Biochemist: What surface does the binder cover on our target, a DUF218 domain-containing protein from Synechococcaceae?

The target sequence is: MRWRKPPALVALAAVAASGWLAWPWLAPTLWPAAGGAAIVVLSEDPRRTTAALDLWQQDPTRQLVIQGFPYLQGIARRQIAARQPGPAALARVTTLTCGVDTVGQLTCLADWIRSQSGSLPLGQVTLVTDQPHLPRAQTIAEIVLGAKGIRVEGLGVPIDEPAENPLRRLRDQLRSQFWRATGWDGRLRP

The starting minibinder, 84 residues long, is: MNVKWGPGKYSRDEAIDRLNEALSAMPGLPSDAFGFIFSDPEIEEEALRVAREAESKEEAIRRLREVFEKHREEFEEYRRRHRD

The two are predicted to dock like this:
Amino acid sequence: MRWRKPPALVALAAVAASGWLAWPWLAPTLWPAAGGAAIVVLSEDPRRTTAALDLWQQDPTRQLVIQGFPYLQGIARRQIAARQPGPAALARVTTLTCGVDTVGQLTCLADWIRSQSGSLPLGQVTLVTDQPHLPRAQTIAEIVLGAKGIRVEGLGVPIDEPAENPLRRLRDQLRSQFWRATGWDGRLRP
Amino acid sequence: MNVKWGPGKYSRDEAIDRLNEALSAMPGLPSDAFGFIFSDPEIEEEALRVAREAESKEEAIRRLREVFEKHREEFEEYRRRHRD
Repeated sequence: MRWRKPPALVALAAVAASGWLAWPWLAPTLWPAAGGAAIVVLSEDPRRTTAALDLWQQDPTRQLVIQGFPYLQGIARRQIAARQPGPAALARVTTLTCGVDTVGQLTCLADWIRSQSGSLPLGQVTLVTDQPHLPRAQTIAEIVLGAKGIRVEGLGVPIDEPAENPLRRLRDQLRSQFWRATGWDGRLRP
Repeated sequence: MNVKWGPGKYSRDEAIDRLNEALSAMPGLPSDAFGFIFSDPEIEEEALRVAREAESKEEAIRRLREVFEKHREEFEEYRRRHRD
């Protein structure tokens, strides 16, 4: 017995899949998340932290999230103290040390934001990293945060390095969508 | 924050602050440099020793450049893995 799939059913499935994949970029406009703003720095290099602090100091009512390695926590803490923020601004600073690569760091960030959404809702994130890494990092952040309606903006710190291989961006885009579907970031051990 | 240079018994955090000031002043330093230094305890100790012993920021920069030259092949391999 010969069975044929109707063309309309295949087209509907393709539209639904495309919509699901595109939702992280649609939701911030169509269903924006309520809440405040955060500056998030991917702090593998203290120069990125300096740039994030300069931006945060312009309006410290925003949350500041320092995502990085433990050795950077001391540097960041001392840099913050040197700027003499008041106690309310200090209360808006958070450090995260989860994730070993960009996808892991940003999926961990997304989990943290979700865990705080009852007490600290966020509608906007400014992501700080080096300029050559920003297109990949921002795409990841848009995927993992945008489906919840969070708007993502980027700030690139200039460095003398070439643009990244675009296959890394494609790979990490696929990992991020896989995380949306499964909760696993696609990283093999370690 | 500017650090005061000169040999001393600095804590790990104080040595890391000196290291950060020197690395941040090095022209053309790749963004992976901090991660590389802390990826291997031997390289970390070499860098922190420079930070604790240097008489000036200029001396620290010179000696840190020597550390990176000593470990150039290892650094390039680290960067390849980190970028791939």

Structural biologist: It covers a hydrophobic patch made of the target's P46, Y71, L72 and I75, together with many charged residues. Target helices supply arginines, including R47, R78, R136, R168 and R171, while loops supply the acidic E44, D45, D101 and E161. Every structure and outcome we discuss is a computational prediction, with no assay behind it.

Biochemist: What happens with L to Q at position 29, in a binder loop?

Structural biologist: The predicted effect is negative. L29 hydrogen-bonds to the target's R47 through its backbone, and the glutamine design has no reliable placement. Glutamine has the same backbone, so the leucine side chain may help hold the loop in shape.

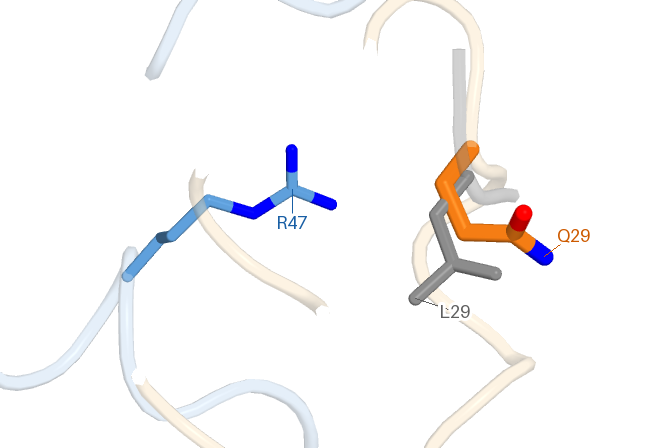
L to Q at position 29 is shown near target R47, with the old side chain gray, the new one orange and target residues blue. The close-ups each come from a single predicted structure, whose polar contacts are dashed; the description keeps to bonds found in a majority of the models.

Biochemist: And D to K at position 17, in the first helix?

Structural biologist: That has a strongly negative predicted effect. D17 rests against the target's R78 and forms a salt bridge with it, whereas the lysine design cannot be placed with confidence. Reversing the charge probably turns attraction into repulsion.

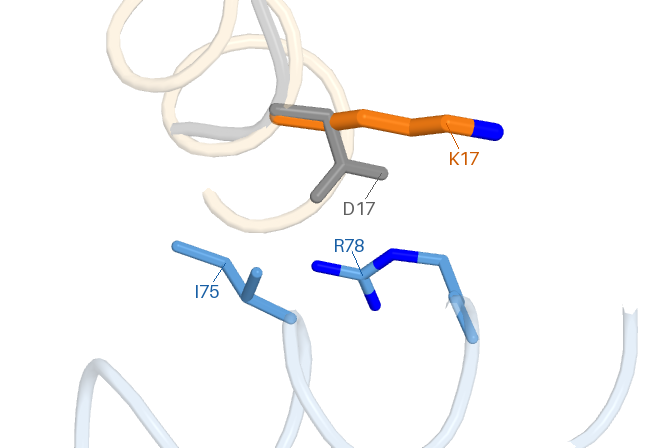
D to K at position 17 is laid onto the parent's pose, beside target I75 and R78.

Biochemist: What about R to Y at position 83, in the binder's tail?

Structural biologist: The predicted effect is neutral, so the parent sequence stays. R83 makes a backbone hydrogen bond to the target's R168 but brings like charges together. Tyrosine removes that pairing, lies against R168 and hydrogen-bonds to it. The contacts don't explain why this brings no gain.

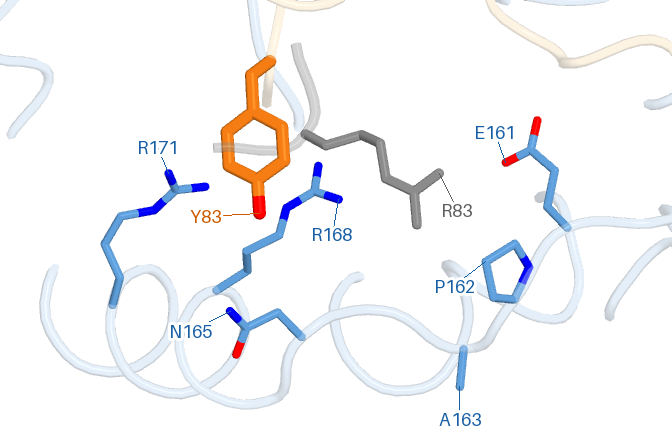
R to Y at position 83 appears with target E161, N165, R168 and R171.

Biochemist: How does R to Y at position 79, in the fourth helix, fare?

Structural biologist: Its predicted effect is negative. R79 forms a salt bridge with the target's E161, and with tyrosine the binder's position becomes uncertain. An uncharged ring presumably cannot replace that ion pair.

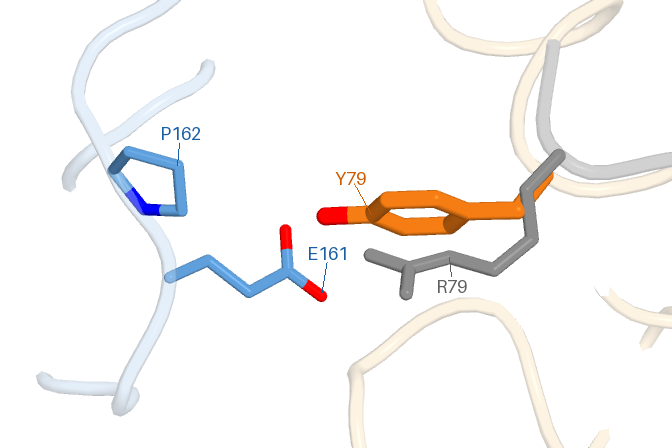
R to Y at position 79 is drawn with target E161 and P162.

Biochemist: What does F to Y at position 34, in the second helix, do?

Structural biologist: It is about neutral in the prediction. Phenylalanine sits against the target's P46 and Y71, and tyrosine against D45 and P46. The ring seems to trade neighbours, with no hydrogen bond to the target appearing for its new hydroxyl.

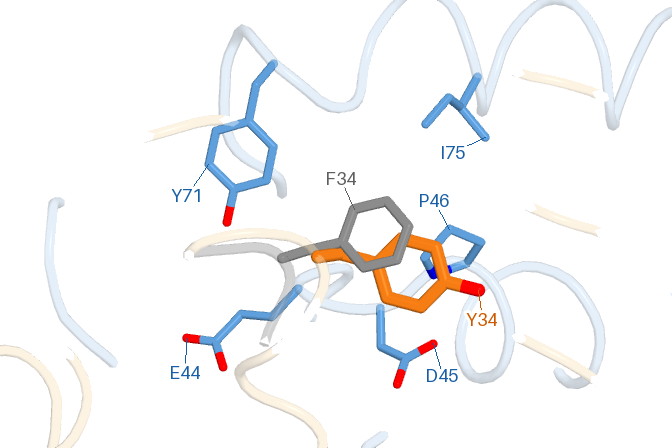
F to Y at position 34 is shown among target D45, P46, Y71 and I75.

Biochemist: And H to S at position 82, at the end of the fourth helix?

Structural biologist: The predicted effect is neutral again. Histidine only grazes the target's R168, while serine makes a backbone hydrogen bond to it, which apparently adds little.

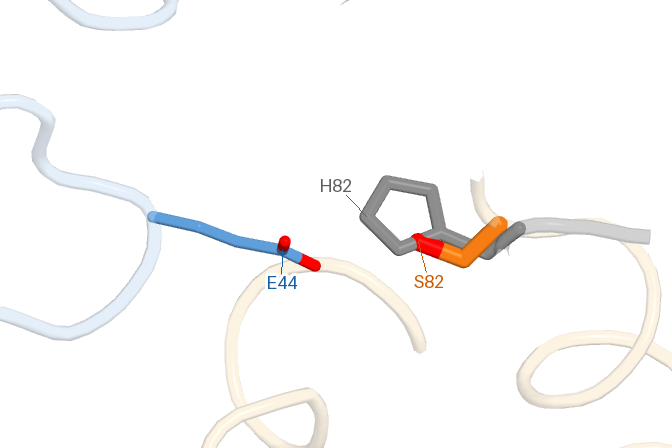
H to S at position 82 appears with target E44.

Biochemist: What about D to M at position 84, the binder's C-terminus?

Structural biologist: This swap is also predicted to be neutral. The aspartate's backbone hydrogen-bonds to the target's R171. Methionine instead leans on the target's E44, with backbone hydrogen bonds to H133 and R136, so one arrangement may compensate for the other.

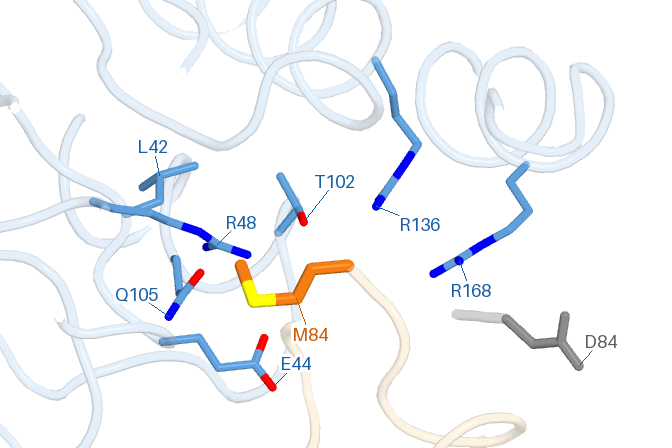
D to M at position 84 is shown with the old binder laid onto the new pose, near target E44, T102, R136 and R168.

Biochemist: How about H to Q at position 82?

Structural biologist: Essentially no effect is predicted. Like serine, glutamine replaces a glancing contact with a backbone hydrogen bond to the target's R168. Together, these designs suggest that this side chain matters little.

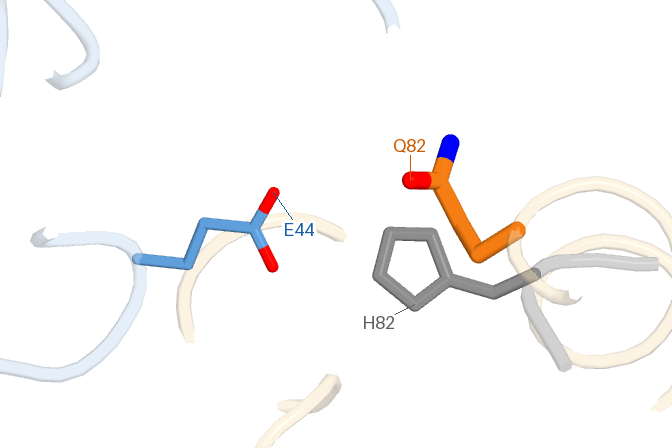
H to Q at position 82 is drawn with target E44.

Biochemist: What comes of E to A at position 76, in the fourth helix?

Structural biologist: The predicted effect is positive, and this design becomes the parent sequence. Neither residue keeps a stable contact with the target, though the backbone hydrogen bond to the target's R168 passes from binder R83 to D84. Alanine favors helices and might settle the one leading into the tail, but the contacts alone don't explain the gain.

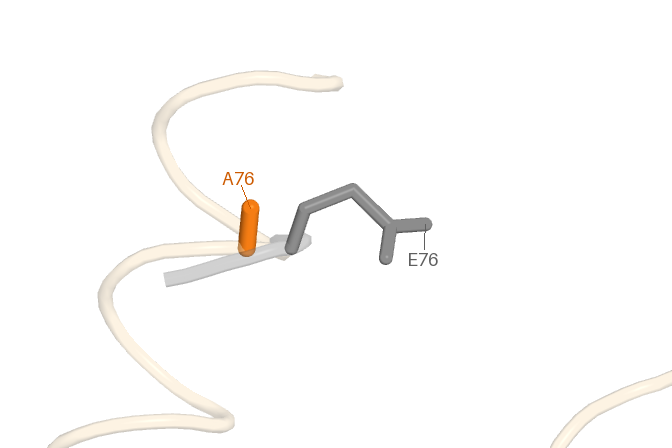
E to A at position 76 is shown with no target residue close enough to draw.

Biochemist: With A76 in place, what does D to E at position 17 do?

Structural biologist: It has a negative predicted effect. Glutamate keeps the packing and salt bridge with the target's R78, but binder D13 loses both. In the tail, D84 stops resting on the target's D101, while R83 regains its backbone bond to R168. The longer acid may disturb the way D13 and D17 share R78.

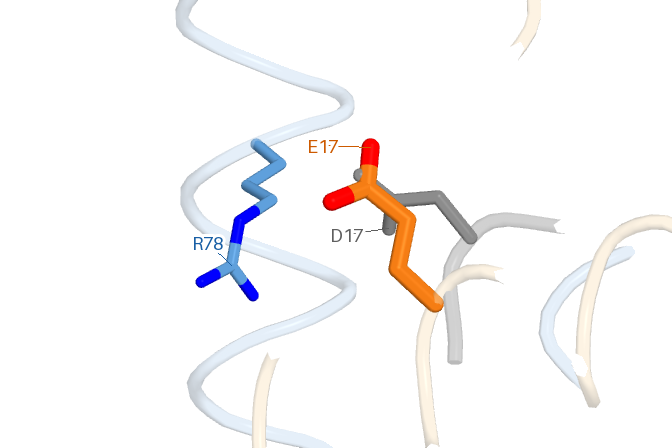
D to E at position 17 appears beside target R78.

Biochemist: And D to A at position 84?

Structural biologist: Here the predicted effect is negative. In the current parent sequence, D84 lies against the target's D101, hydrogen-bonds to T102 and forms a salt bridge with R136, despite the like charge of nearby D172. Its backbone also bonds to R168 and R171. Alanine keeps only the bond to R168, probably because the wider network needs the side-chain carboxylate.

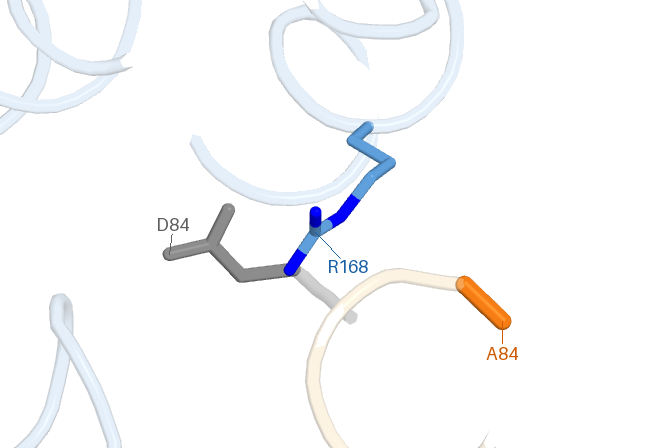
D to A at position 84 is shown near target R168, with the old binder laid onto the new pose.

Biochemist: What about D to Y at position 13, in the first helix?

Structural biologist: A large negative effect is predicted. D13 packs against the target's R78 and pairs with its charge, and no dependable pose emerges with tyrosine. Lost charge, added bulk or both could be responsible.

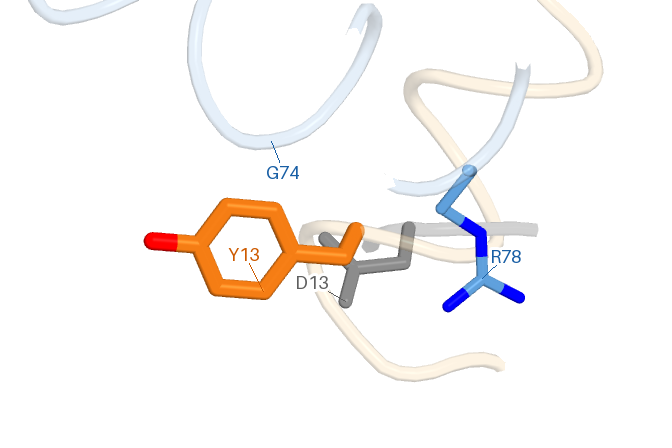
D to Y at position 13 is drawn with target G74 and R78.

Biochemist: How does I to V at position 16, in that same helix, turn out?

Structural biologist: The predicted effect is positive, so V16 joins A76 in the parent sequence. Both side chains rest on the target's I75, so the contacts offer no explanation. Valine is one carbon smaller and might simply fit more comfortably.

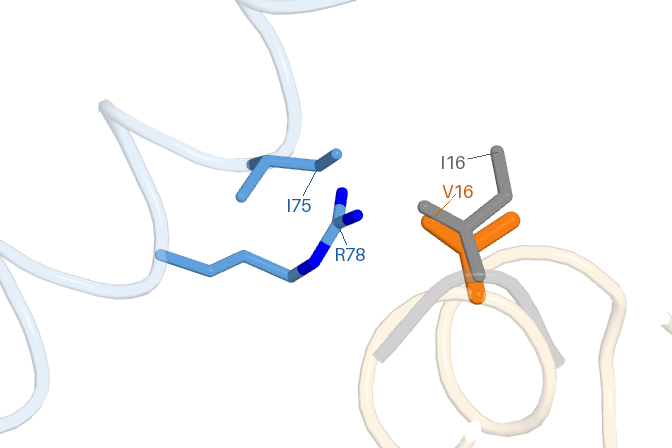
I to V at position 16 appears with target I75 and R78.

Biochemist: And L to D at position 29, in the loop?

Structural biologist: The predicted effect is strongly negative. The parent's backbone bond to the target's R47 gives way to a complex too uncertain to interpret. Since both polar replacements fare worse, the loop probably needs a hydrophobic residue here. Nearby target acids such as D45 and D130 may further penalize aspartate.

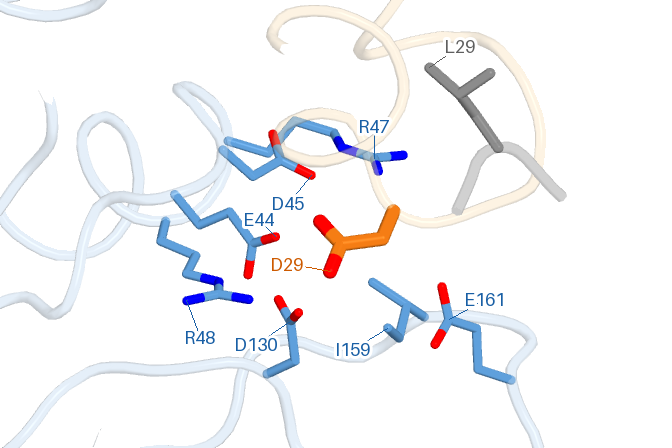
L to D at position 29 is laid onto the parent's pose, among target D45, R47, D130 and E161.

Biochemist: What does D to Q at position 84 give?

Structural biologist: A negative predicted effect. D84 now has salt bridges to the target's R136 and R171 alongside its hydrogen bonds to T102, whereas glutamine merely brushes D101. A neutral amide seems a poor substitute for the acid.

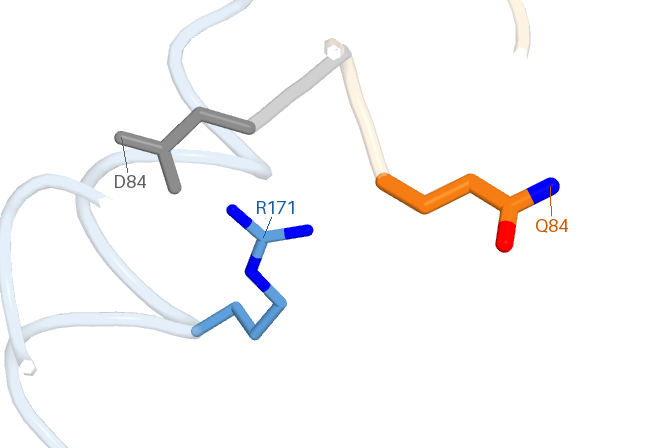
D to Q at position 84 is shown near target R171, with the old binder laid onto the new pose.

Biochemist: And D to I at position 84?

Structural biologist: That effect is predicted to be negative too. Isoleucine makes backbone hydrogen bonds to the target's R136 and R171, and binder R83 recovers its bond to R168, but the salt bridges and T102 bonds disappear. Methionine may be tolerated in the starting design because D84 is less engaged there and has less to lose.

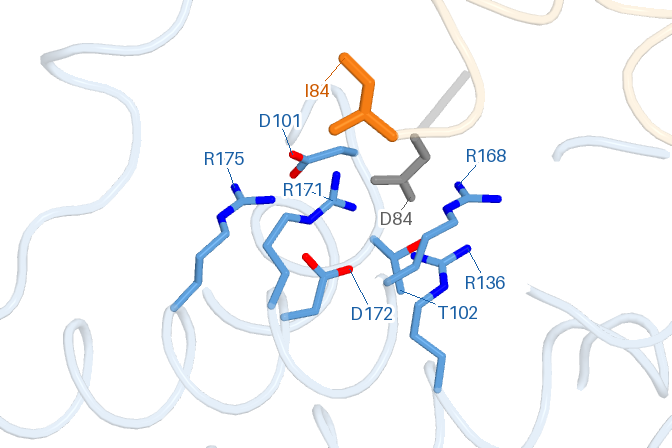
D to I at position 84 appears among target D101, T102, R136, R168 and R171.

Biochemist: What happens with F to W at position 34?

Structural biologist: The predicted effect is strongly positive, and W34 enters the parent sequence. Just before this swap, phenylalanine contacts the target's D45 and P46; tryptophan keeps those and reaches R47 and L72. Binder S31 also gains a hydrogen bond to D45, and binder R79 regains the starting design's salt bridge to E161. The larger indole likely covers surface that neither phenylalanine nor tyrosine can span.

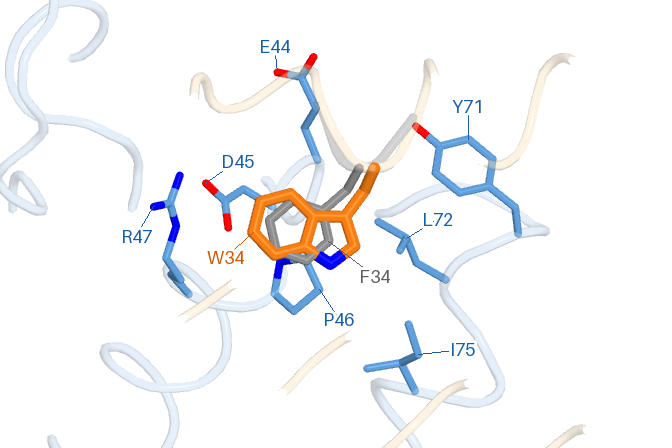
F to W at position 34 is drawn with target D45, P46, R47, Y71 and L72.

Biochemist: How about S to R at position 24, in the first helix?

Structural biologist: Its predicted effect is negative, so serine stays. Both residues lie against the target's R47. Arginine adds a hydrogen bond to the target's T50, but binder W34 loses contact with L72. The long, positive side chain beside R47 may nudge the binder out of its closer fit.

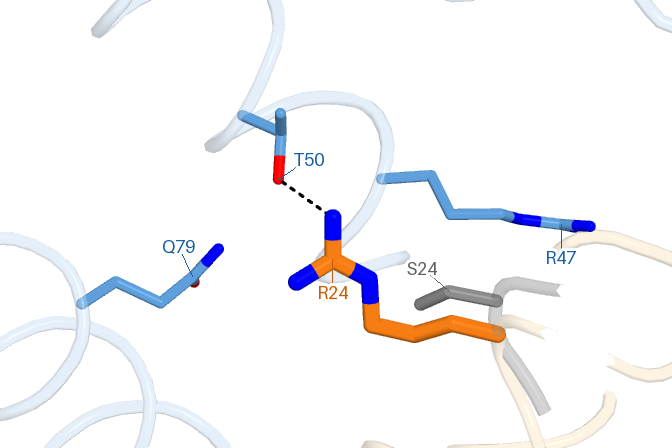
S to R at position 24 appears with target R47, T50 and Q79.

Biochemist: Which design is best overall?

Structural biologist: The one combining E to A at position 76, I to V at position 16 and F to W at position 34. Relative to the start, the predicted effect is strongly positive, and the interface is modelled with confidence.

Its sequence is: MNVKWGPGKYSRDEAVDRLNEALSAMPGLPSDAWGFIFSDPEIEEEALRVAREAESKEEAIRRLREVFEKHREEFAEYRRRHRD

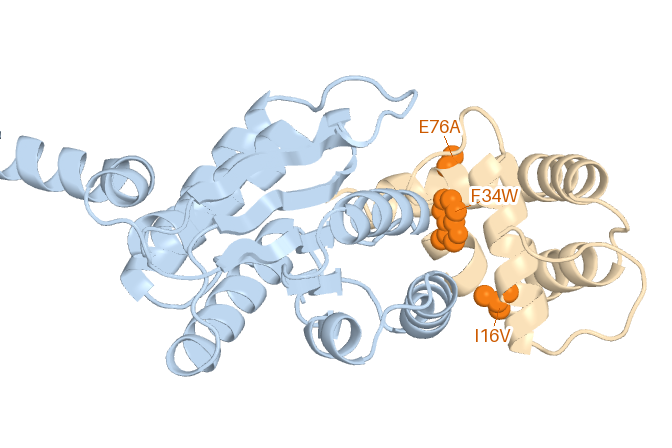
The whole final complex shows the target in pale blue and the binder in pale orange, with the changed side chains V16, W34 and A76 as orange spheres.

Biochemist: So what does this target want from a binder?

Structural biologist: The predictions favor well-fitted hydrophobic contacts supported by matched charges. On the binder, that means tryptophan at 34 against the target's D45, P46, R47 and L72, and a compact valine at 16 against I75. They favor aspartates at 13 and 17 sharing the target's R78, arginine at 79 facing E161, and a terminal aspartate at 84 engaging T102, R136 and R171. Leucine at 29 and alanine at 76 are also preferred, perhaps for shaping the binder itself. Binder N20, S31 and F38 contact the target too, though no swap tests them, while positions 82 and 83 tolerate the replacements tried.

The predictions argue against polar residues at 29, tyrosine at 13 or 79, a reversed charge or longer acid at 17, and arginine in place of the small serine at 24. They also disfavor removing the acid at 84 once it is engaged with the target's arginines.